A tyrosine on a beta strand sits at the heart of this site on AF_1993, an uncharacterized protein from Archaeoglobus fulgidus. A 116-residue minibinder pairs its second strand with that target strand and rests its first helix near the target's N-terminus. Every structure and outcome here is computed, and no binding has been measured.

The target sequence: NYYYEANYDKELVAYDEGVFNDRVHFTSELLGPGTYRIIAGGTGIVEDIEIIDRSGNVVAKHEDTTNLLYGSSNSFVVRVNYAPPNPGEEYEATIEIYRYVEK

The starting binder: SKVVIVIIIEADSPEEALRLLQEILRFALELARKLGKLIHYHIKIEDGTVEIEIFVEAEDPEVAREFAKKIEQLAREIADQMGVKVEIVIIVGEDPEEALELAERAYELARRLREE

Folding the sequences together gives this model.
């Protein structure tokens, strides 16, 4: 959200994009503790954004947003699941992850 | 055991809501560090309303409840000082997804009762 950025600097820590015609996921590297903005985009369907701990367990799952402001006191991995808007239809999928720091 | 603290902030301006959020989050992170607990949180910002969902994992349910109560006390104190309205729901559960669902149901019920 624009107001959150007014109080914090942000750093892009992950970016990826691709064109697909089937279900795919993007999985981030292990991210350290902190507050992050996770933006899933493109022309496909973003089914969910999952937060995965160091042990591989899904500890949070967000199905109702493509722009998630999330944080943790521990390390975690982000996984975003995409699907075609129609079976077999080609679509673009993007992921941007920013880390926030206090000004 | 897991505890979910759902804090909904309704302020006259987004800047006030964000300021209260920042204080709550700073305190929660400091308290978690002091107690050796792990937290994660989700922040939602819509049209002057800020919601934060704080998830705390603790082996002892009493510790988890005390954590939540301290966060609630701080949030209410600062909200009163700022003249900002807050709604706070605390749920203790074993499953974080189930706990969040219960917290959201409790919030919706509290809101409906206030509209009577």
């Amino acid at each position: 959200n624009y107001y959150y950025e007014a109080n914090y600097d942000k750093e892009l820590v992950a970016y990826d994009e691709g064109v697909f015609n089937d279900r795919v996921h993007f999985t981030s590297e292990l991210l350290g503790p902190g507050t992050y903005r996770i933006i899933a985009g493109g022309t496909g369907i973003v089914e969910d954004i999952e937060i995965i701990d160091r042990s591989g367990n899904v500890v949070a799952k967000h199905e109702d947003t493509t722009n998630l402001l999330y944080g943790s006191s521990n390390s975690f991995v982000v996984r975003v699941n995409y699907a075609p808007p129609n079976p077999g239809e080609e679509y673009e999928a993007t992921i941007e992850i920013y880390r926030y720091v206090e000004k | 055991s897991k505890v979910v603290i759902v804090i909904i902030i309704e302020a006259d301006s987004p800047e006030e809501a964000l300021r209260l959020l920042q204080e709550i989050l700073r305190f929660a992170l400091e308290l978690a560090r002091k107690l050796g607990k792990l937290i994660h949180y989700h922040i939602k910002i819509e049209d002057g309303t800020v919601e934060i969902e704080i998830f705390v994992e603790a082996e002892d349910p009493e510790v988890a409840r005390e954590f939540a109560k301290k966060i609630e006390q701080l949030a209410r104190e600062i909200a009163d000082q700022m003249g900002v309205k807050v709604e706070i729901v605390i749920i203790v559960g074993e499953d974080p997804e189930e706990a969040l669902e219960l917290a959201e149901r409790a919030y919706e019920l509290a809101r409906r009762l206030r509209e009577e």

Each trial is compared with the working design, the best variant up to that point.

What comes of L to S at position 38, where the leucine on the binder's second strand lies against target N74? Predicted binding is about the same, so leucine stays. Serine hydrogen bonds to N74, which may offset the lost packing.

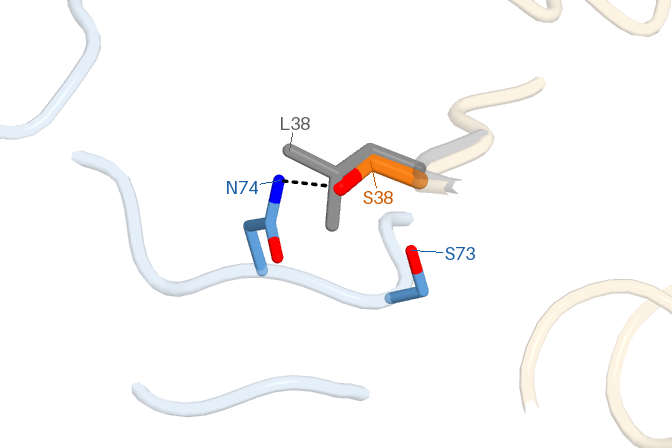
L to S at position 38, with the old side chain gray, the new one orange, and target S73 and N74 blue. Each close-up shows one of several predicted models, with close polar atoms joined by dashes; only those that persist from model to model count as bonds in the text.

What if that same leucine beside target N74 changes by L to I at position 38? The mutation is expected to help and enters the working design. Isoleucine still touches N74, while binder H40 gains a hydrogen bond to target S72 and binder H42 meets target Y70. Beta-branched side chains favor strands, so isoleucine may steady the pairing.

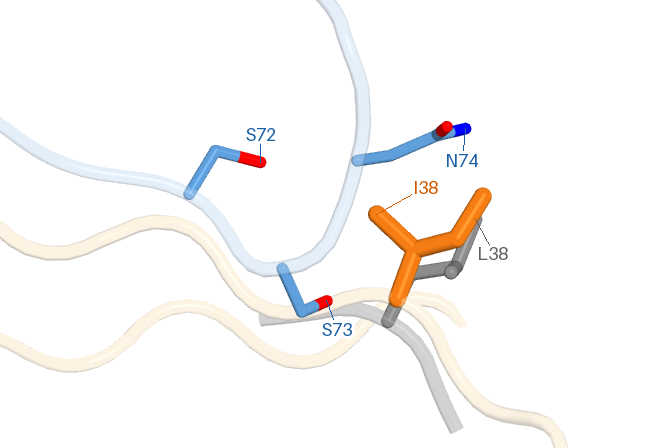
L to I at position 38, with target S72, S73 and N74.

Binder H40, on the same strand, rests on target Y70 and S72 and hydrogen bonds to both. How does H to L at position 40 fare? It is expected to hurt badly, and histidine remains. Leucine touches both residues and target V59, but its side chain cannot hydrogen bond. This spot seems to suit a group with some polarity.

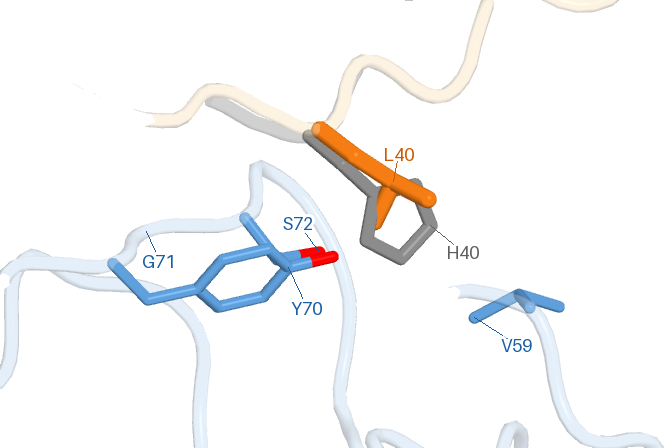
H to L at position 40, with target V59, Y70 and S72.

In the binder's first helix, P14 leans on target Y3. Does P to R at position 14 matter? The prediction hardly moves, and proline is kept. Arginine touches target N1 instead, while binder E15 picks up Y3, perhaps an even trade.

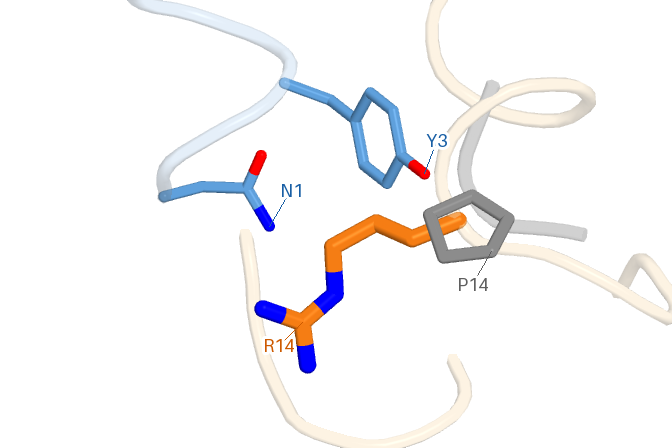
P to R at position 14, with target N1 and Y3.

What about H to K at position 42, where the binder's strand histidine meets target H62, L68 and Y70? No real change is expected, so the working design stands. Lysine keeps those neighbors and forms a salt bridge with target D64. The binder's first helix loses some contacts, however, which may cancel the benefit.

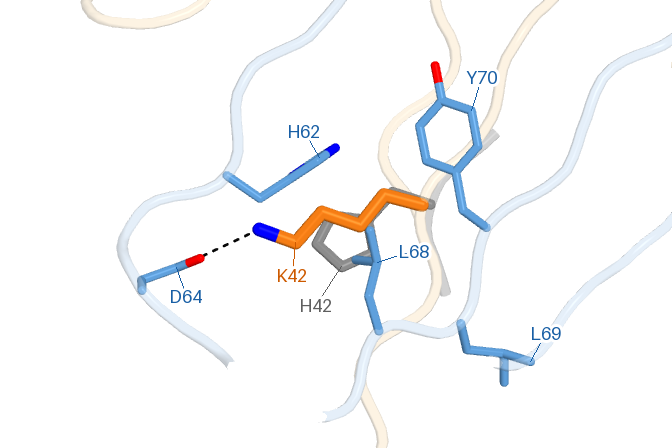
H to K at position 42, with target H62, D64, L68 and Y70.

Mid-strand, binder Y41 hydrogen bonds to target T35, pairs its backbone with target G71, and lies against both and S72. What follows from Y to H at position 41? This is expected to hurt severely, and tyrosine stays. The variant cannot be placed reliably on the target, so its contacts are unknown. Histidine may be too short to reach T35 and fill the same space.

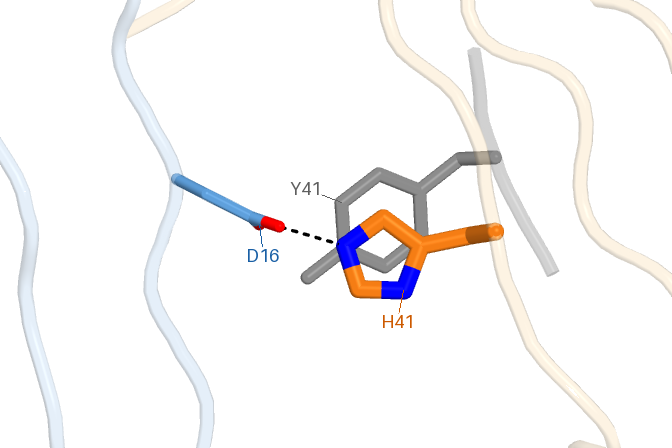
Y to H at position 41, with the earlier binder overlaid on the variant's pose and target D16 drawn.

Back at the binder histidine over target H62, L68 and Y70, what does H to R at position 42 do? Arginine is expected to help and is carried forward. It touches H62 and L68 and makes a salt bridge with target D64. Lysine makes that bridge too without a gain, so arginine's longer reach and broad, flat charged group may matter beyond charge alone.

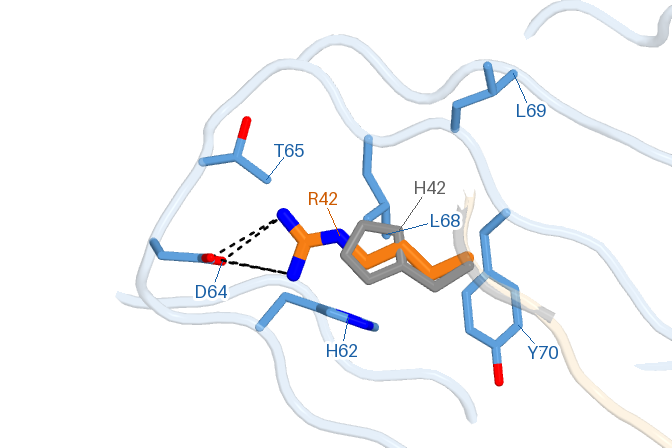
H to R at position 42, with target H62, D64 and L68.

How do H to Q at position 40 and I to L at position 45 work together? Beforehand, binder H40 hydrogen bonds to target Y70 and S72, and binder I45, farther along the strand, touches target N1 and Y4. The pair is expected to hurt and is set aside. Glutamine keeps the bond to Y70 but loses that to S72, while leucine adds contact with target L69. Binder E57 also comes near the like-charged target D53. Either mutation could be responsible.

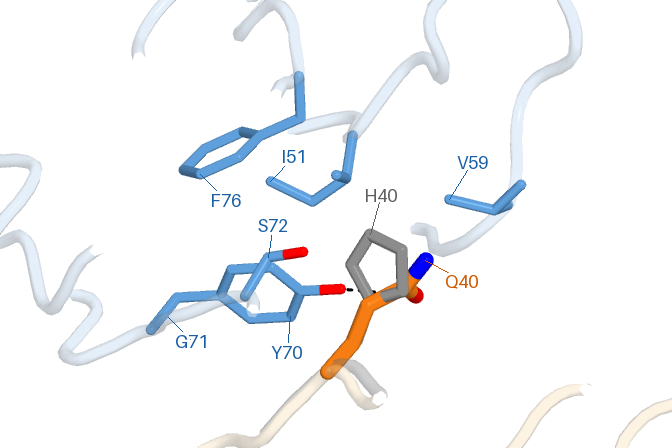
H to Q at position 40, with target V59, Y70 and S72.

What happens with H to I at position 40 plus E to R at position 104? The histidine bonds to target Y70 and S72, and the glutamate, in the binder's third helix, sits near the similarly negative target D64. Together they are expected to hurt, so neither is kept. Isoleucine touches Y70 and S72 without hydrogen bonds, and arginine finds no lasting partner. Lost polarity at position 40 would echo the leucine result, though this trial cannot separate the mutations.

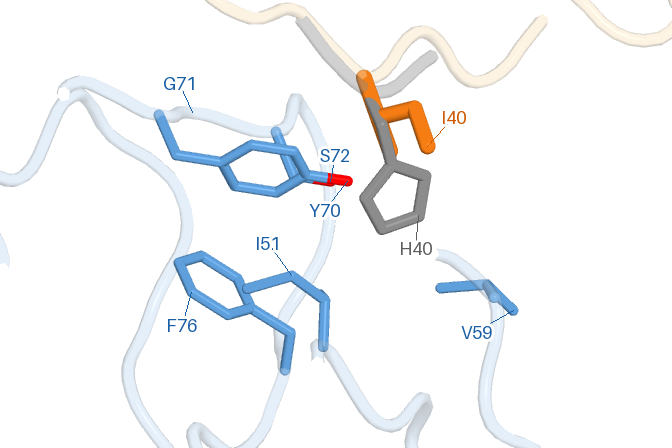
H to I at position 40, with target V59, Y70 and S72.

Binder P14 touches target Y3, while binder L100, in the third helix, has no consistent target contact. Where do P to W at position 14 and L to M at position 100 lead? Predicted binding stays roughly level, and the working design is unchanged. Tryptophan also rests on Y3, and methionine does not engage the target. The larger ring apparently adds little in this pairing.

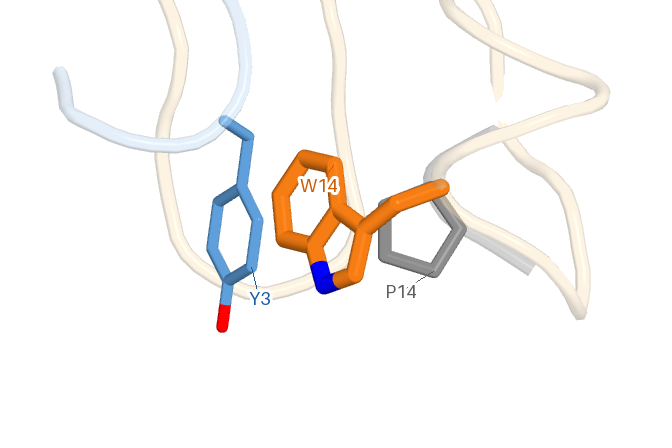
P to W at position 14, with target Y3.

What is the effect of K to I at position 37 with H to R at position 40? The lysine, in the binder loop before the second strand, only grazes target S73, and the histidine bonds to target Y70 and S72. This combination is expected to help, and both join the working design. Isoleucine likewise just brushes S73. Arginine lies against target V59 and Y70 without histidine's hydrogen bonds, so those are evidently not essential. A long side chain that packs yet ends in a polar group may suit the spot, but the credit belongs to the pair.

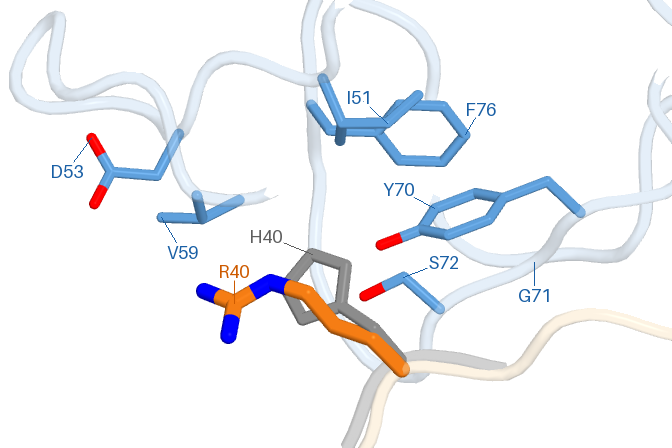
H to R at position 40, with target D53, V59, Y70 and S72.

Binder R42 now bridges to target D64 and leans on target L68. How does R to I at position 42 compare? It is expected to hurt, so arginine remains. Isoleucine touches target H62 and L68, but that packing probably cannot replace the salt bridge.

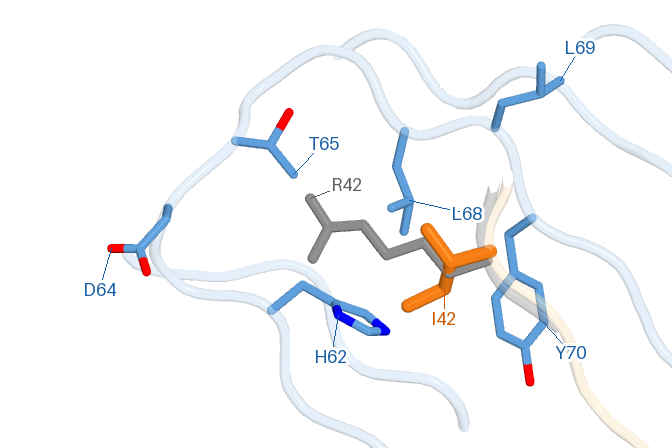
R to I at position 42, with target H62, D64 and L68.

And R to Y at position 42, replacing the same arginine beside target D64 and L68? Tyrosine is also expected to hurt and is dropped. It hydrogen bonds to target H62 and lies against it, L68 and Y70, while binder R40 loses touch with target V59. Again, the missing charge pair is a likely cause.

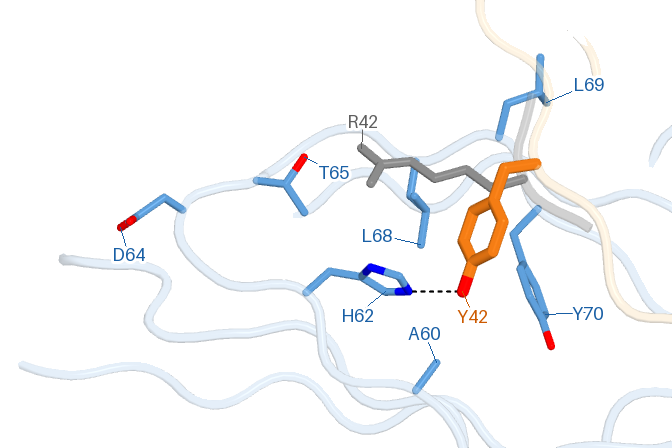
R to Y at position 42, with target H62, D64, L68 and Y70.

What does I to T at position 37 do, where the binder's loop isoleucine only skims target S73? The mutation is expected to hurt, and isoleucine stays. Threonine skims S73 too, so direct contact does not explain the result. Binder Q22 and I45 lose contact with target N7 and N1 respectively, which may reflect a shift in how the binder sits.

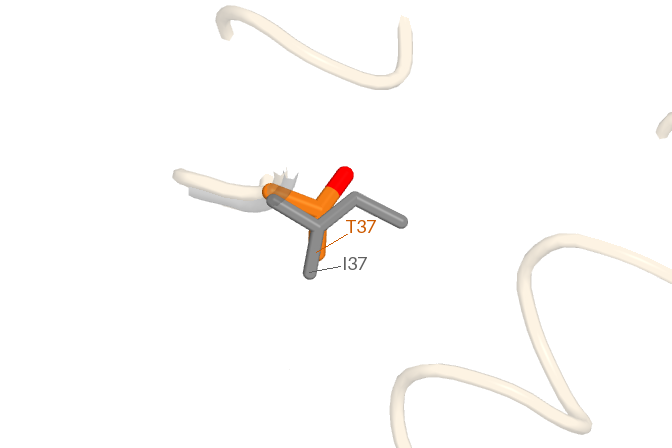
I to T at position 37, with no target residue near enough to draw.

The best design of the series carries K to I at position 37, L to I at position 38, H to R at position 40 and H to R at position 42. It is predicted to bind far better than the start, with a confidently modelled interface.

Its sequence: SKVVIVIIIEADSPEEALRLLQEILRFALELARKLGIIIRYRIKIEDGTVEIEIFVEAEDPEVAREFAKKIEQLAREIADQMGVKVEIVIIVGEDPEEALELAERAYELARRLREE

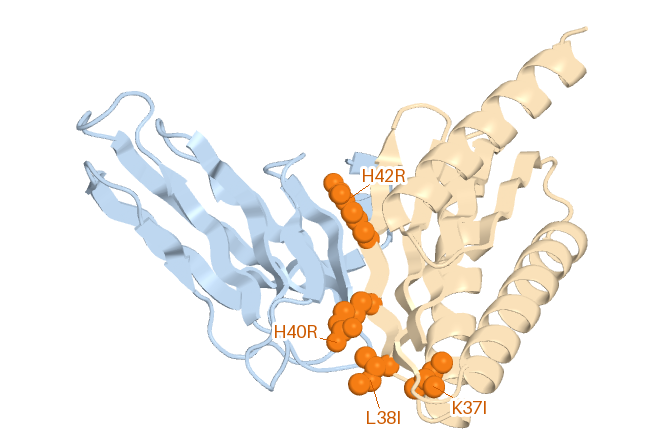
The whole final complex, with the target pale blue, the binder pale orange, and side chains that differ from the start as orange spheres.

The predictions favor a binder strand whose backbone, at positions 39, 41 and 43, pairs with target S73, G71 and L69. Along it they prefer isoleucine at 38 beside target N74, tyrosine at 41 reaching target T35, and arginine at 42 bridging to target D64. Arginine at 40, over target V59 and Y70, does well in company with isoleucine at 37. Around this core, binder P14, L18, Q22 and I45 cover the target's tyrosine-rich N-terminus, and binder R26 forms a salt bridge with target E102, though larger residues at position 14 bring no predicted gain. The choices to avoid, as modelled, are a purely hydrophobic side chain at 40, histidine at 41, uncharged replacements for arginine at 42, and threonine at 37.